# Tuning a minibinder against a bacterial Fe2OG dioxygenase domain

Target, a bacterial Fe2OG dioxygenase domain-containing protein: MKNNILLKDKSLLISGFKKLTIKLPPEIREAVKARNWSLLDQNAFRLCNNDGLIFNELKNFHNFEEIEHLINIRNYIDDEDGIWHDDGSRYLAFSLSLNFAPDSIAGGELFLRKKSNKNEIVTLSPLAFGEMIIFLTGQYNFEHKVGMVTKGERISLAGWCS

Starting minibinder, 71 residues: MRRVRAIFISEGKGFGRVIIFLNGERIEIDLEEIFEHFPEFKAVFKESFSSDPIEAILILYTLYKEIEKRR

Predicted structure:
Amino acid sequence: MKNNILLKDKSLLISGFKKLTIKLPPEIREAVKARNWSLLDQNAFRLCNNDGLIFNELKNFHNFEEIEHLINIRNYIDDEDGIWHDDGSRYLAFSLSLNFAPDSIAGGELFLRKKSNKNEIVTLSPLAFGEMIIFLTGQYNFEHKVGMVTKGERISLAGWCS
Amino acid sequence: MRRVRAIFISEGKGFGRVIIFLNGERIEIDLEEIFEHFPEFKAVFKESFSSDPIEAILILYTLYKEIEKRR
Repeated sequence: MKNNILLKDKSLLISGFKKLTIKLPPEIREAVKARNWSLLDQNAFRLCNNDGLIFNELKNFHNFEEIEHLINIRNYIDDEDGIWHDDGSRYLAFSLSLNFAPDSIAGGELFLRKKSNKNEIVTLSPLAFGEMIIFLTGQYNFEHKVGMVTKGERISLAGWCS
Repeated sequence: MRRVRAIFISEGKGFGRVIIFLNGERIEIDLEEIFEHFPEFKAVFKESFSSDPIEAILILYTLYKEIEKRR
């Protein structure tokens, strides 16, 4: 009932992901520039709540009731590779880039694959500010991981829709 | 506020800080302090956080509260 009737954009089933550009309010850029993470979280919470910009945008692709989010600031020193995982019972996940200089980041890729075809790996380098990857979870036989940041700083708003 | 929200900040020393917002509370956790009090959790944290970061954050909250009780 949930997966079969909740997915609104079936083209996602082909690759498991789509790239979006989100026109973020200027307060987001200002908070990141000031490294004011609490203010960033307050604004992110508003965007991810019901009727928020991110909430409404993602509803075009999949139905869901709520978004959980995490702001993630990763530095290259002593970072480690992520592990393959599928986000459990969530339907849709996303990674919103808050990077001002994505070309200065090495590593930190999003790797995505079908659990049934683990040799076919999609690799997505860190994106520019306001660019978002949305991707399917284990509910659709996909798993992902984020690679180790080996140069620079990777700032993202990660989220899970369920 | 019924959902946990968090900010994970890597400081580049193999540890980091996590700011957690839960139940109207804002707490800031130094992961090194958690790992010093709960070294068994240090051994599994990276995998736990990668697999389900929201659950890992809730565990951190619980461990932080346990440390407060011991003070």

At the site, the binder's first strand pairs with a target strand through backbone hydrogen bonds to Ile71 and Ile73. Binder side chains also reach a helical patch of the target around Trp37, Asp41 and Phe45, while the binder's helices meet target Leu70, Ile83 and Trp160.

Every structure and binding outcome here comes from computation, and none has been measured. Each variant makes two substitutions in the running best binder, initially the starting design, and is compared with it.

## 1. A6L+I9W

Problem: What do larger side chains on the first strand do?

Solution: A6L+I9W is predicted to bind far more weakly. Binder Ala6 originally pairs with target Ile71, and binder Ile9 rests against target Trp37. The variant cannot be placed reliably, so crowding is only a possible explanation.

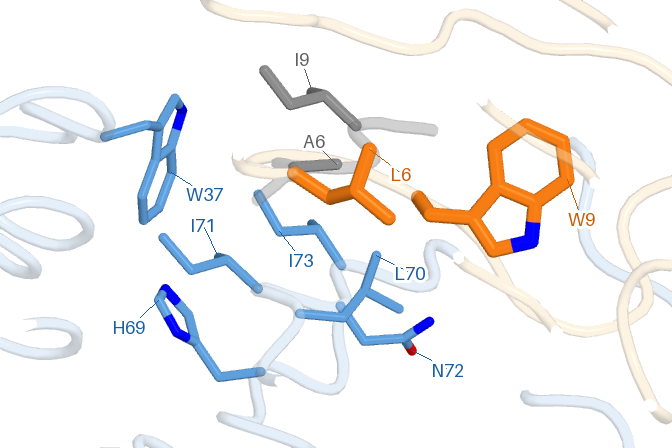
A6L+I9W near target Trp37 and Ile71, with old side chains gray, new ones orange and target residues blue. These views use one predicted model apiece and draw its polar contacts as dashes; some don't hold up in repeat predictions, and the text doesn't count them.

## 2. K13G+I54F

Problem: How do a loop glycine and a helix aromatic fare?

Solution: K13G+I54F is predicted to bind more tightly and becomes the running best. Binder Lys13 only grazes the target, whereas Gly13 makes a backbone hydrogen bond to target Asp78. Binder Phe54 keeps isoleucine's contacts with target Glu68 and Trp160 and adds His69 and Leu70. Glycine's flexibility, the broader ring or both may help.

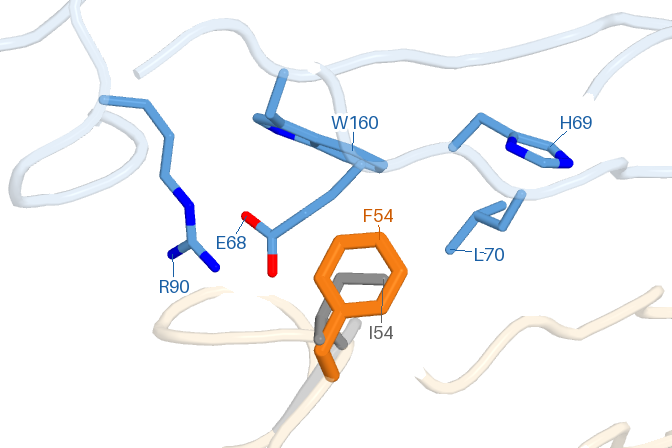
I54F among target Glu68, His69, Leu70 and Trp160.

## 3. F21N+K46R

Problem: What if a ring becomes an amide and a lysine becomes arginine?

Solution: F21N+K46R is predicted to bind much more weakly. Binder Arg46 preserves lysine's salt bridge to target Glu80, but binder Asn21 loses the ring's packing against target Ser38 and Asp41. That loss seems the likelier cause, although neither substitution is tested alone.

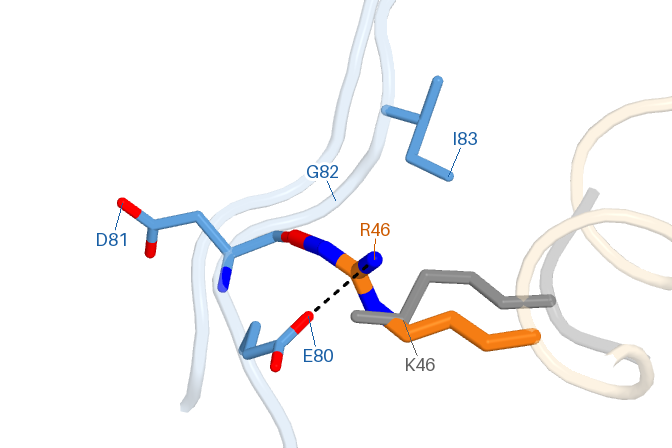
K46R beside target Glu80 and Asp81.

## 4. R3K+G12S

Problem: Do two modest loop changes matter?

Solution: R3K+G12S leaves predicted binding about the same, and the running best stands. Binder Ser12 turns glycine's glancing contacts into packing against target Ile77 and a backbone hydrogen bond to Asp78, while binder position 3 loses its faint contacts. Added contacts need not bring a net gain.

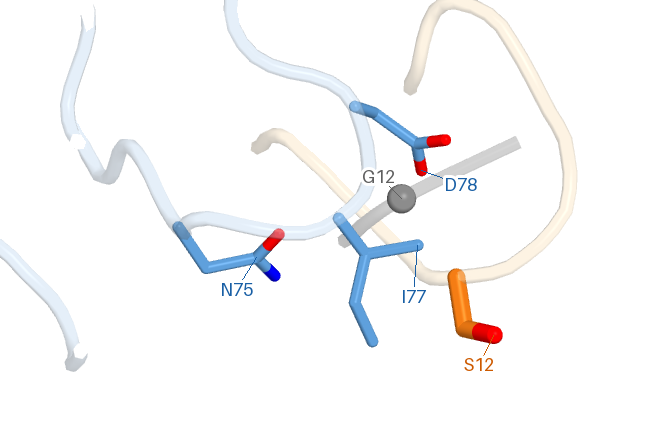
G12S near target Asn75, Ile77 and Asp78.

## 5. R3Q+E11D

Problem: What comes of removing a positive charge and shortening an acid?

Solution: R3Q+E11D is predicted to bind about as tightly and is not kept. Binder Gln3 gives up only marginal contacts. Binder Glu11 skims target Asn75, whereas Asp11 lies near the negative target Asp78, without an evident net penalty.

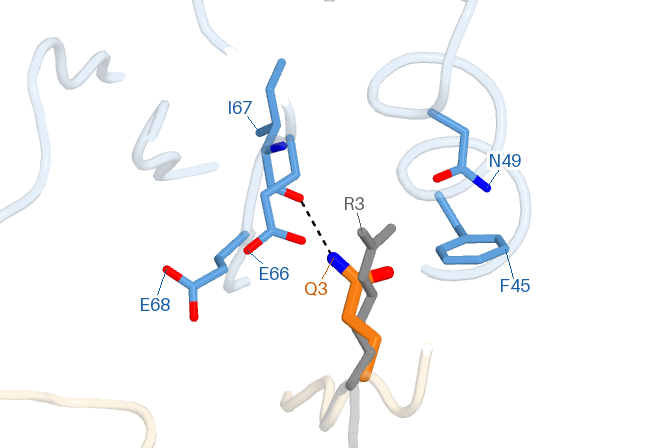
R3Q near target Phe45, Glu66 and Glu68.

## 6. R5Q+F49A

Problem: How does trimming two interface side chains play out?

Solution: With R5Q+F49A, the design is predicted to bind far more weakly. Binder Arg5 normally forms a salt bridge with target Asp41 and lies against Phe45 and His69, while binder Phe49 covers target Leu70. No dependable complex emerges, but losing either the charge or the ring could be costly.

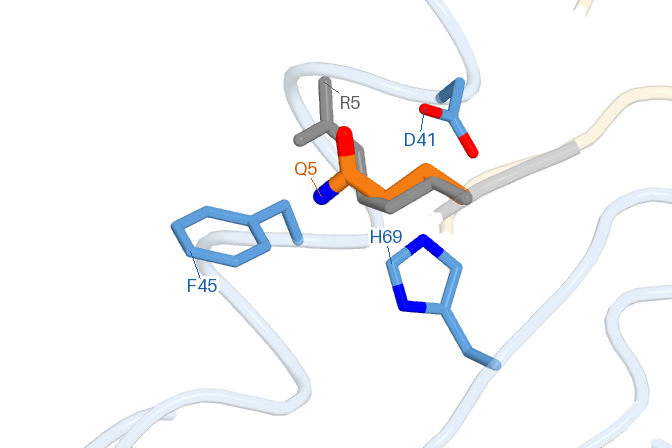
R5Q beside target Asp41, Phe45 and His69.

## 7. S10E+S50A

Problem: What happens when two serines are replaced?

Solution: S10E+S50A is predicted to bind more tightly, making it the new running best. Binder Glu10 retains serine's contacts, adds a hydrogen bond to the backbone of target Asn75 and packs against target Asp79 despite their like charges. Binder Ala50 still touches target Ile83 and His85. Glutamate's reach may help, as may alanine's preference for helices.

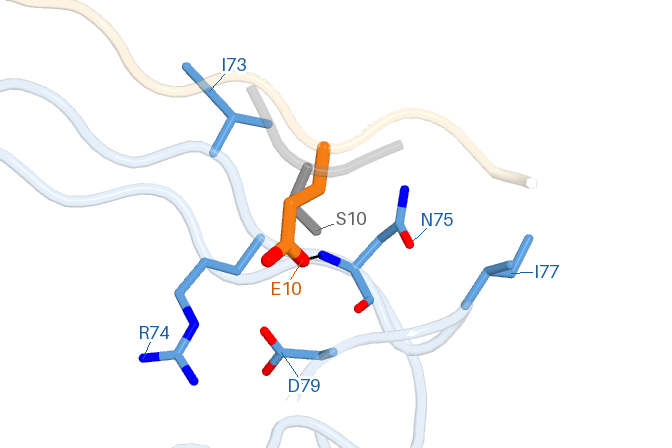
S10E alongside target Arg74, Asn75 and Asp79.

## 8. A6G+I9L

Problem: How does the first strand respond to glycine and leucine?

Solution: A6G+I9L is predicted to bind far more weakly. Binder Gly6 loses the backbone pairing with target Ile71, binder Leu9 shifts from target Trp37 to Ile73, and binder Glu10 loses its added contacts. A more flexible strand could explain these scattered losses.

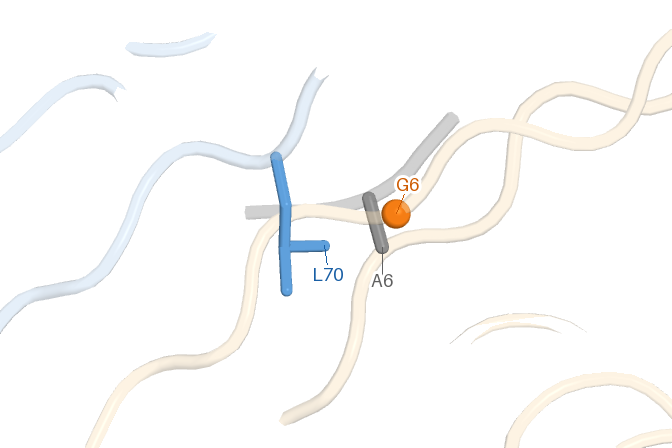
A6G next to target Leu70.

## 9. I7V+I9L

Problem: Does the shape of the strand's isoleucines matter?

Solution: Predicted binding is essentially unchanged with I7V+I9L, which is not carried forward. Binder Val7 keeps target Trp37 and Ile71 but loses Asp41. Binder Leu9 keeps target Trp37 and adds Ile73, and binder Ile19 now meets that tryptophan too. The changes may offset one another.

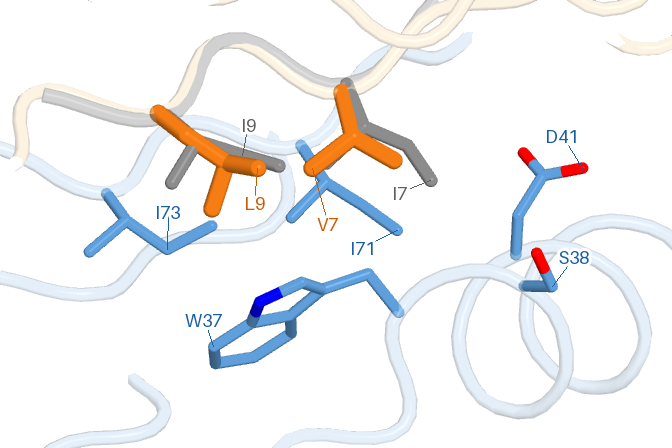
I7V+I9L near target Trp37, Ile71 and Ile73.

## 10. I9L+E11R

Problem: What if that leucine accompanies a charge reversal?

Solution: I9L+E11R is predicted to bind more weakly. Binder Leu9 again adds target Ile73, and binder Arg11, like the glutamate it replaces, only brushes the target. Neighboring Glu10 loses its hydrogen bond to the backbone of target Asn75, which may contribute.

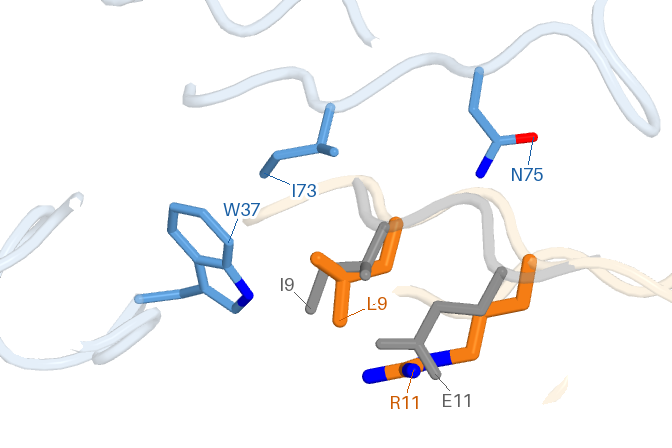
I9L+E11R with target Trp37, Ile73 and Asn75.

## 11. E11R+S48L

Problem: How does the same reversal fare with a helix leucine?

Solution: E11R+S48L is also predicted to bind more weakly. Binder Arg11 remains peripheral, and neither serine nor leucine at binder position 48 holds a target contact. Binder Glu10 again loses its bond to the backbone of target Asn75, suggesting an indirect effect of the shared E11R.

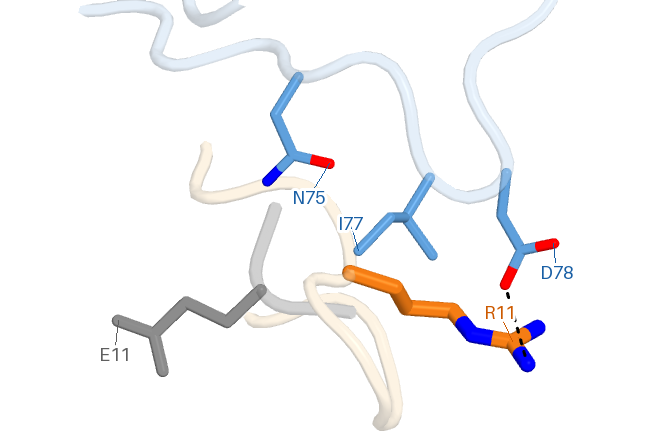
E11R near target Asn75, Ile77 and Asp78.

## 12. F8L+I9L

Problem: What do adjacent leucines do to the strand?

Solution: The F8L+I9L variant is predicted to bind more weakly. Binder Leu8 preserves the backbone pairing and adds packing against target Leu70 and Asn72, while binder Leu9 adds target Ile73. These contacts do not explain the decline.

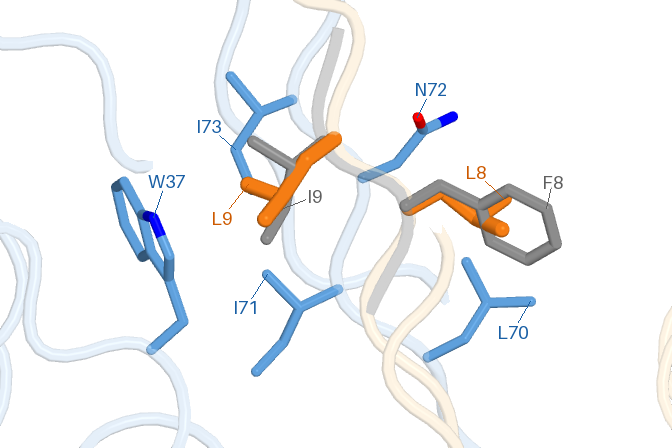
F8L+I9L beside target Trp37, Leu70, Asn72 and Ile73.

## 13. A6G+S51K

Problem: What follows from a strand glycine plus a helix lysine?

Solution: A6G+S51K is predicted to bind much more weakly. Binder position 51 has no lasting target contact before or after, and this time Gly6 stays paired with target Ile71. However, binder Glu10 loses its packing against target Arg74 and Asp79 and its bond to Asn75's backbone. Glycine may again be unsettling the strand.

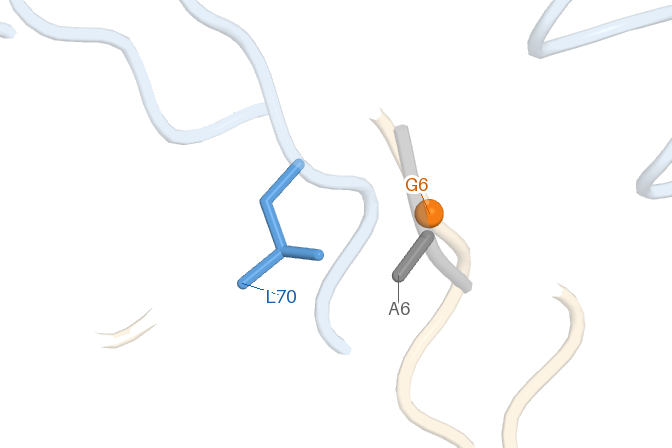
A6G close to target Leu70.

## 14. R26T+P53L

Problem: What is the effect of changing the third strand and third helix together?

Solution: Far weaker binding is predicted for R26T+P53L. In the running best, binder Arg26 hydrogen bonds to target Ser38, and binder Pro53 sits against target Trp160. The variant has no trustworthy placement, so the loss of arginine's reach and of proline's rigidity both remain candidates.

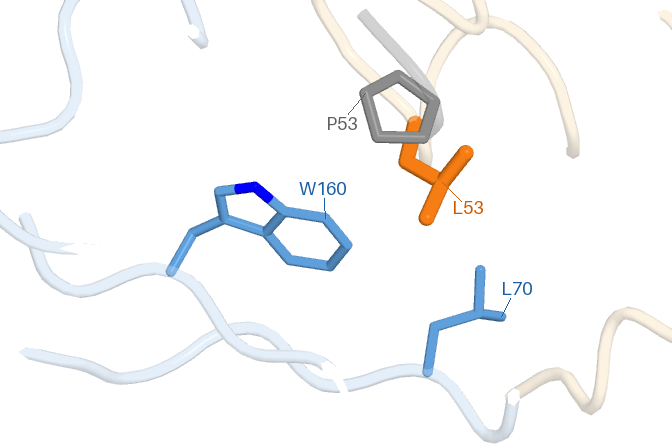
P53L near target Leu70 and Trp160.

## 15. R5L+F21H

Problem: What if target Asp41 gets different neighbors?

Solution: R5L+F21H is predicted to bind far more weakly. Leucine cannot reproduce binder Arg5's salt bridge to target Asp41, and histidine is more polar than binder Phe21, which covers target Ser38 and Asp41. Either could matter, but the modelled complex is too uncertain to read.

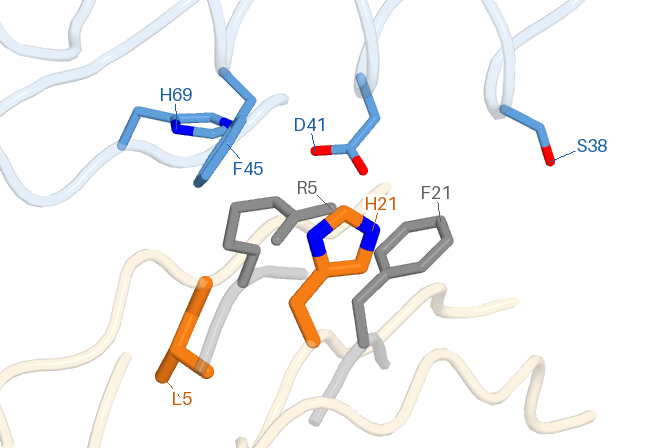
R5L+F21H around target Ser38, Asp41 and Phe45.

## 16. R5Y+A6V

Problem: How do tyrosine and valine behave early in the first strand?

Solution: R5Y+A6V is predicted to bind much more weakly. Tyrosine lacks the charge that binder Arg5 offers target Asp41, and valine adds bulk where binder Ala6 pairs with target Ile71. Without a reliable bound arrangement, both explanations are tentative.

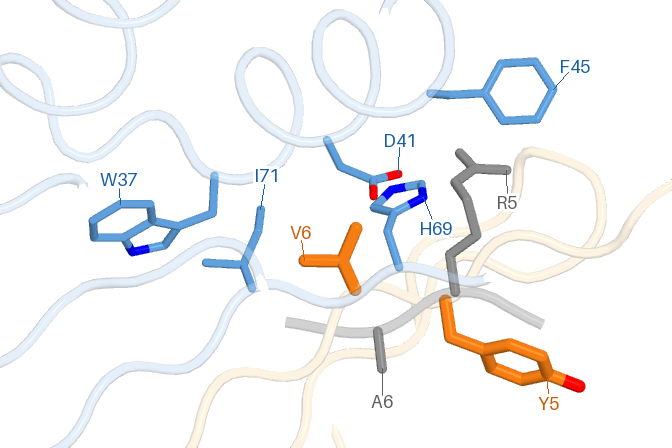
R5Y+A6V near target Asp41, His69 and Ile71.

## 17. F8V+F21E

Problem: What happens when two phenylalanines become valine and glutamate?

Solution: Predicted binding is far weaker with F8V+F21E. Binder Val8 touches target Ile71 and Ile73 but loses the backbone hydrogen bonds to them. Binder Glu21 replaces ring packing with a negative charge near target Asp41. Broken pairing and repulsion plausibly both contribute.

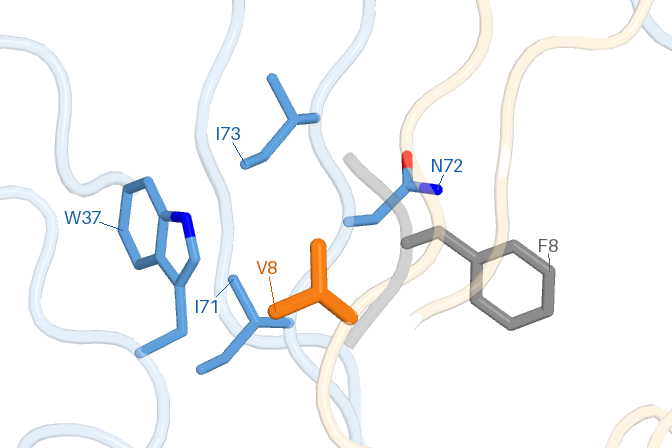
F8V beside target Ile71, Asn72 and Ile73.

## 18. F8K+E10Y

Problem: What if the strand trades one ring for lysine and gains another farther along?

Solution: F8K+E10Y is predicted to bind more weakly. Binder Lys8 keeps the strand paired, and Tyr10 makes backbone bonds with target Ile73 and Asn75 but lacks glutamate's packing against Asp79. That loss, or the removal of binder Phe8's ring, may be responsible.

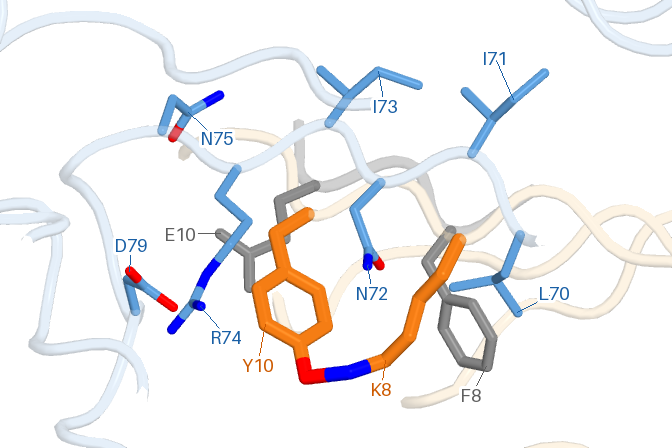
F8K+E10Y along target Ile71, Ile73, Asn75 and Asp79.

## What this target wants

The best design overall is variant 7, which carries K13G+I54F and S10E+S50A and is predicted to bind far more tightly than the start.

Final sequence: MRRVRAIFIEEGGGFGRVIIFLNGERIEIDLEEIFEHFPEFKAVFKESFASDPFEAILILYTLYKEIEKRR

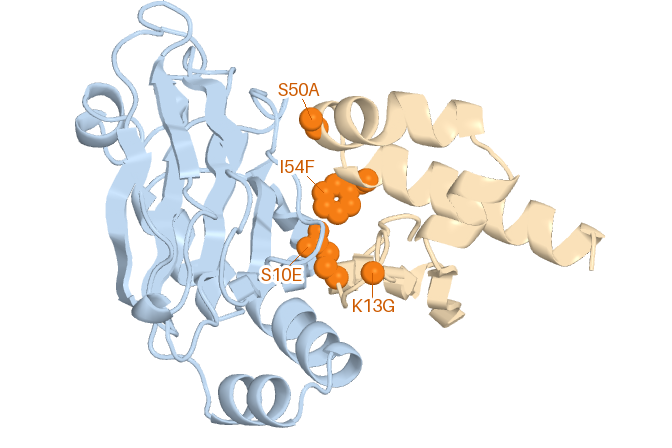
The final complex, with the target pale blue, the binder pale orange and side chains that differ from the start as orange spheres.

The predictions favor a binder strand paired with target Ile71 and Ile73 through positions 6, 8 and 10, with small alanine at 6, aromatic phenylalanine at 8 and glutamate at 10 reaching target Asn75. Hydrophobic side chains at binder positions 7 and 9 cover target Trp37, with some freedom of shape. Around target Asp41, they favor the binder's positive Arg5 and aromatic Phe21, with Arg26 bonding to target Ser38.

On the binder's helices, the favored design sets nonpolar Phe49, Pro53 and Phe54 over target Leu70 and Trp160, small Ala50 against target Ile83 and His85, and positive Lys46 beside target Glu80. In the binder's loop, Gly13 offers its backbone to target Asp78.

The predictions argue against glycine or extra bulk at binder position 6, an uncharged residue at 5, polar replacements at 21, losing the ring at 8 and arginine at 11. Because every variant changes two residues, each of these preferences remains an inference.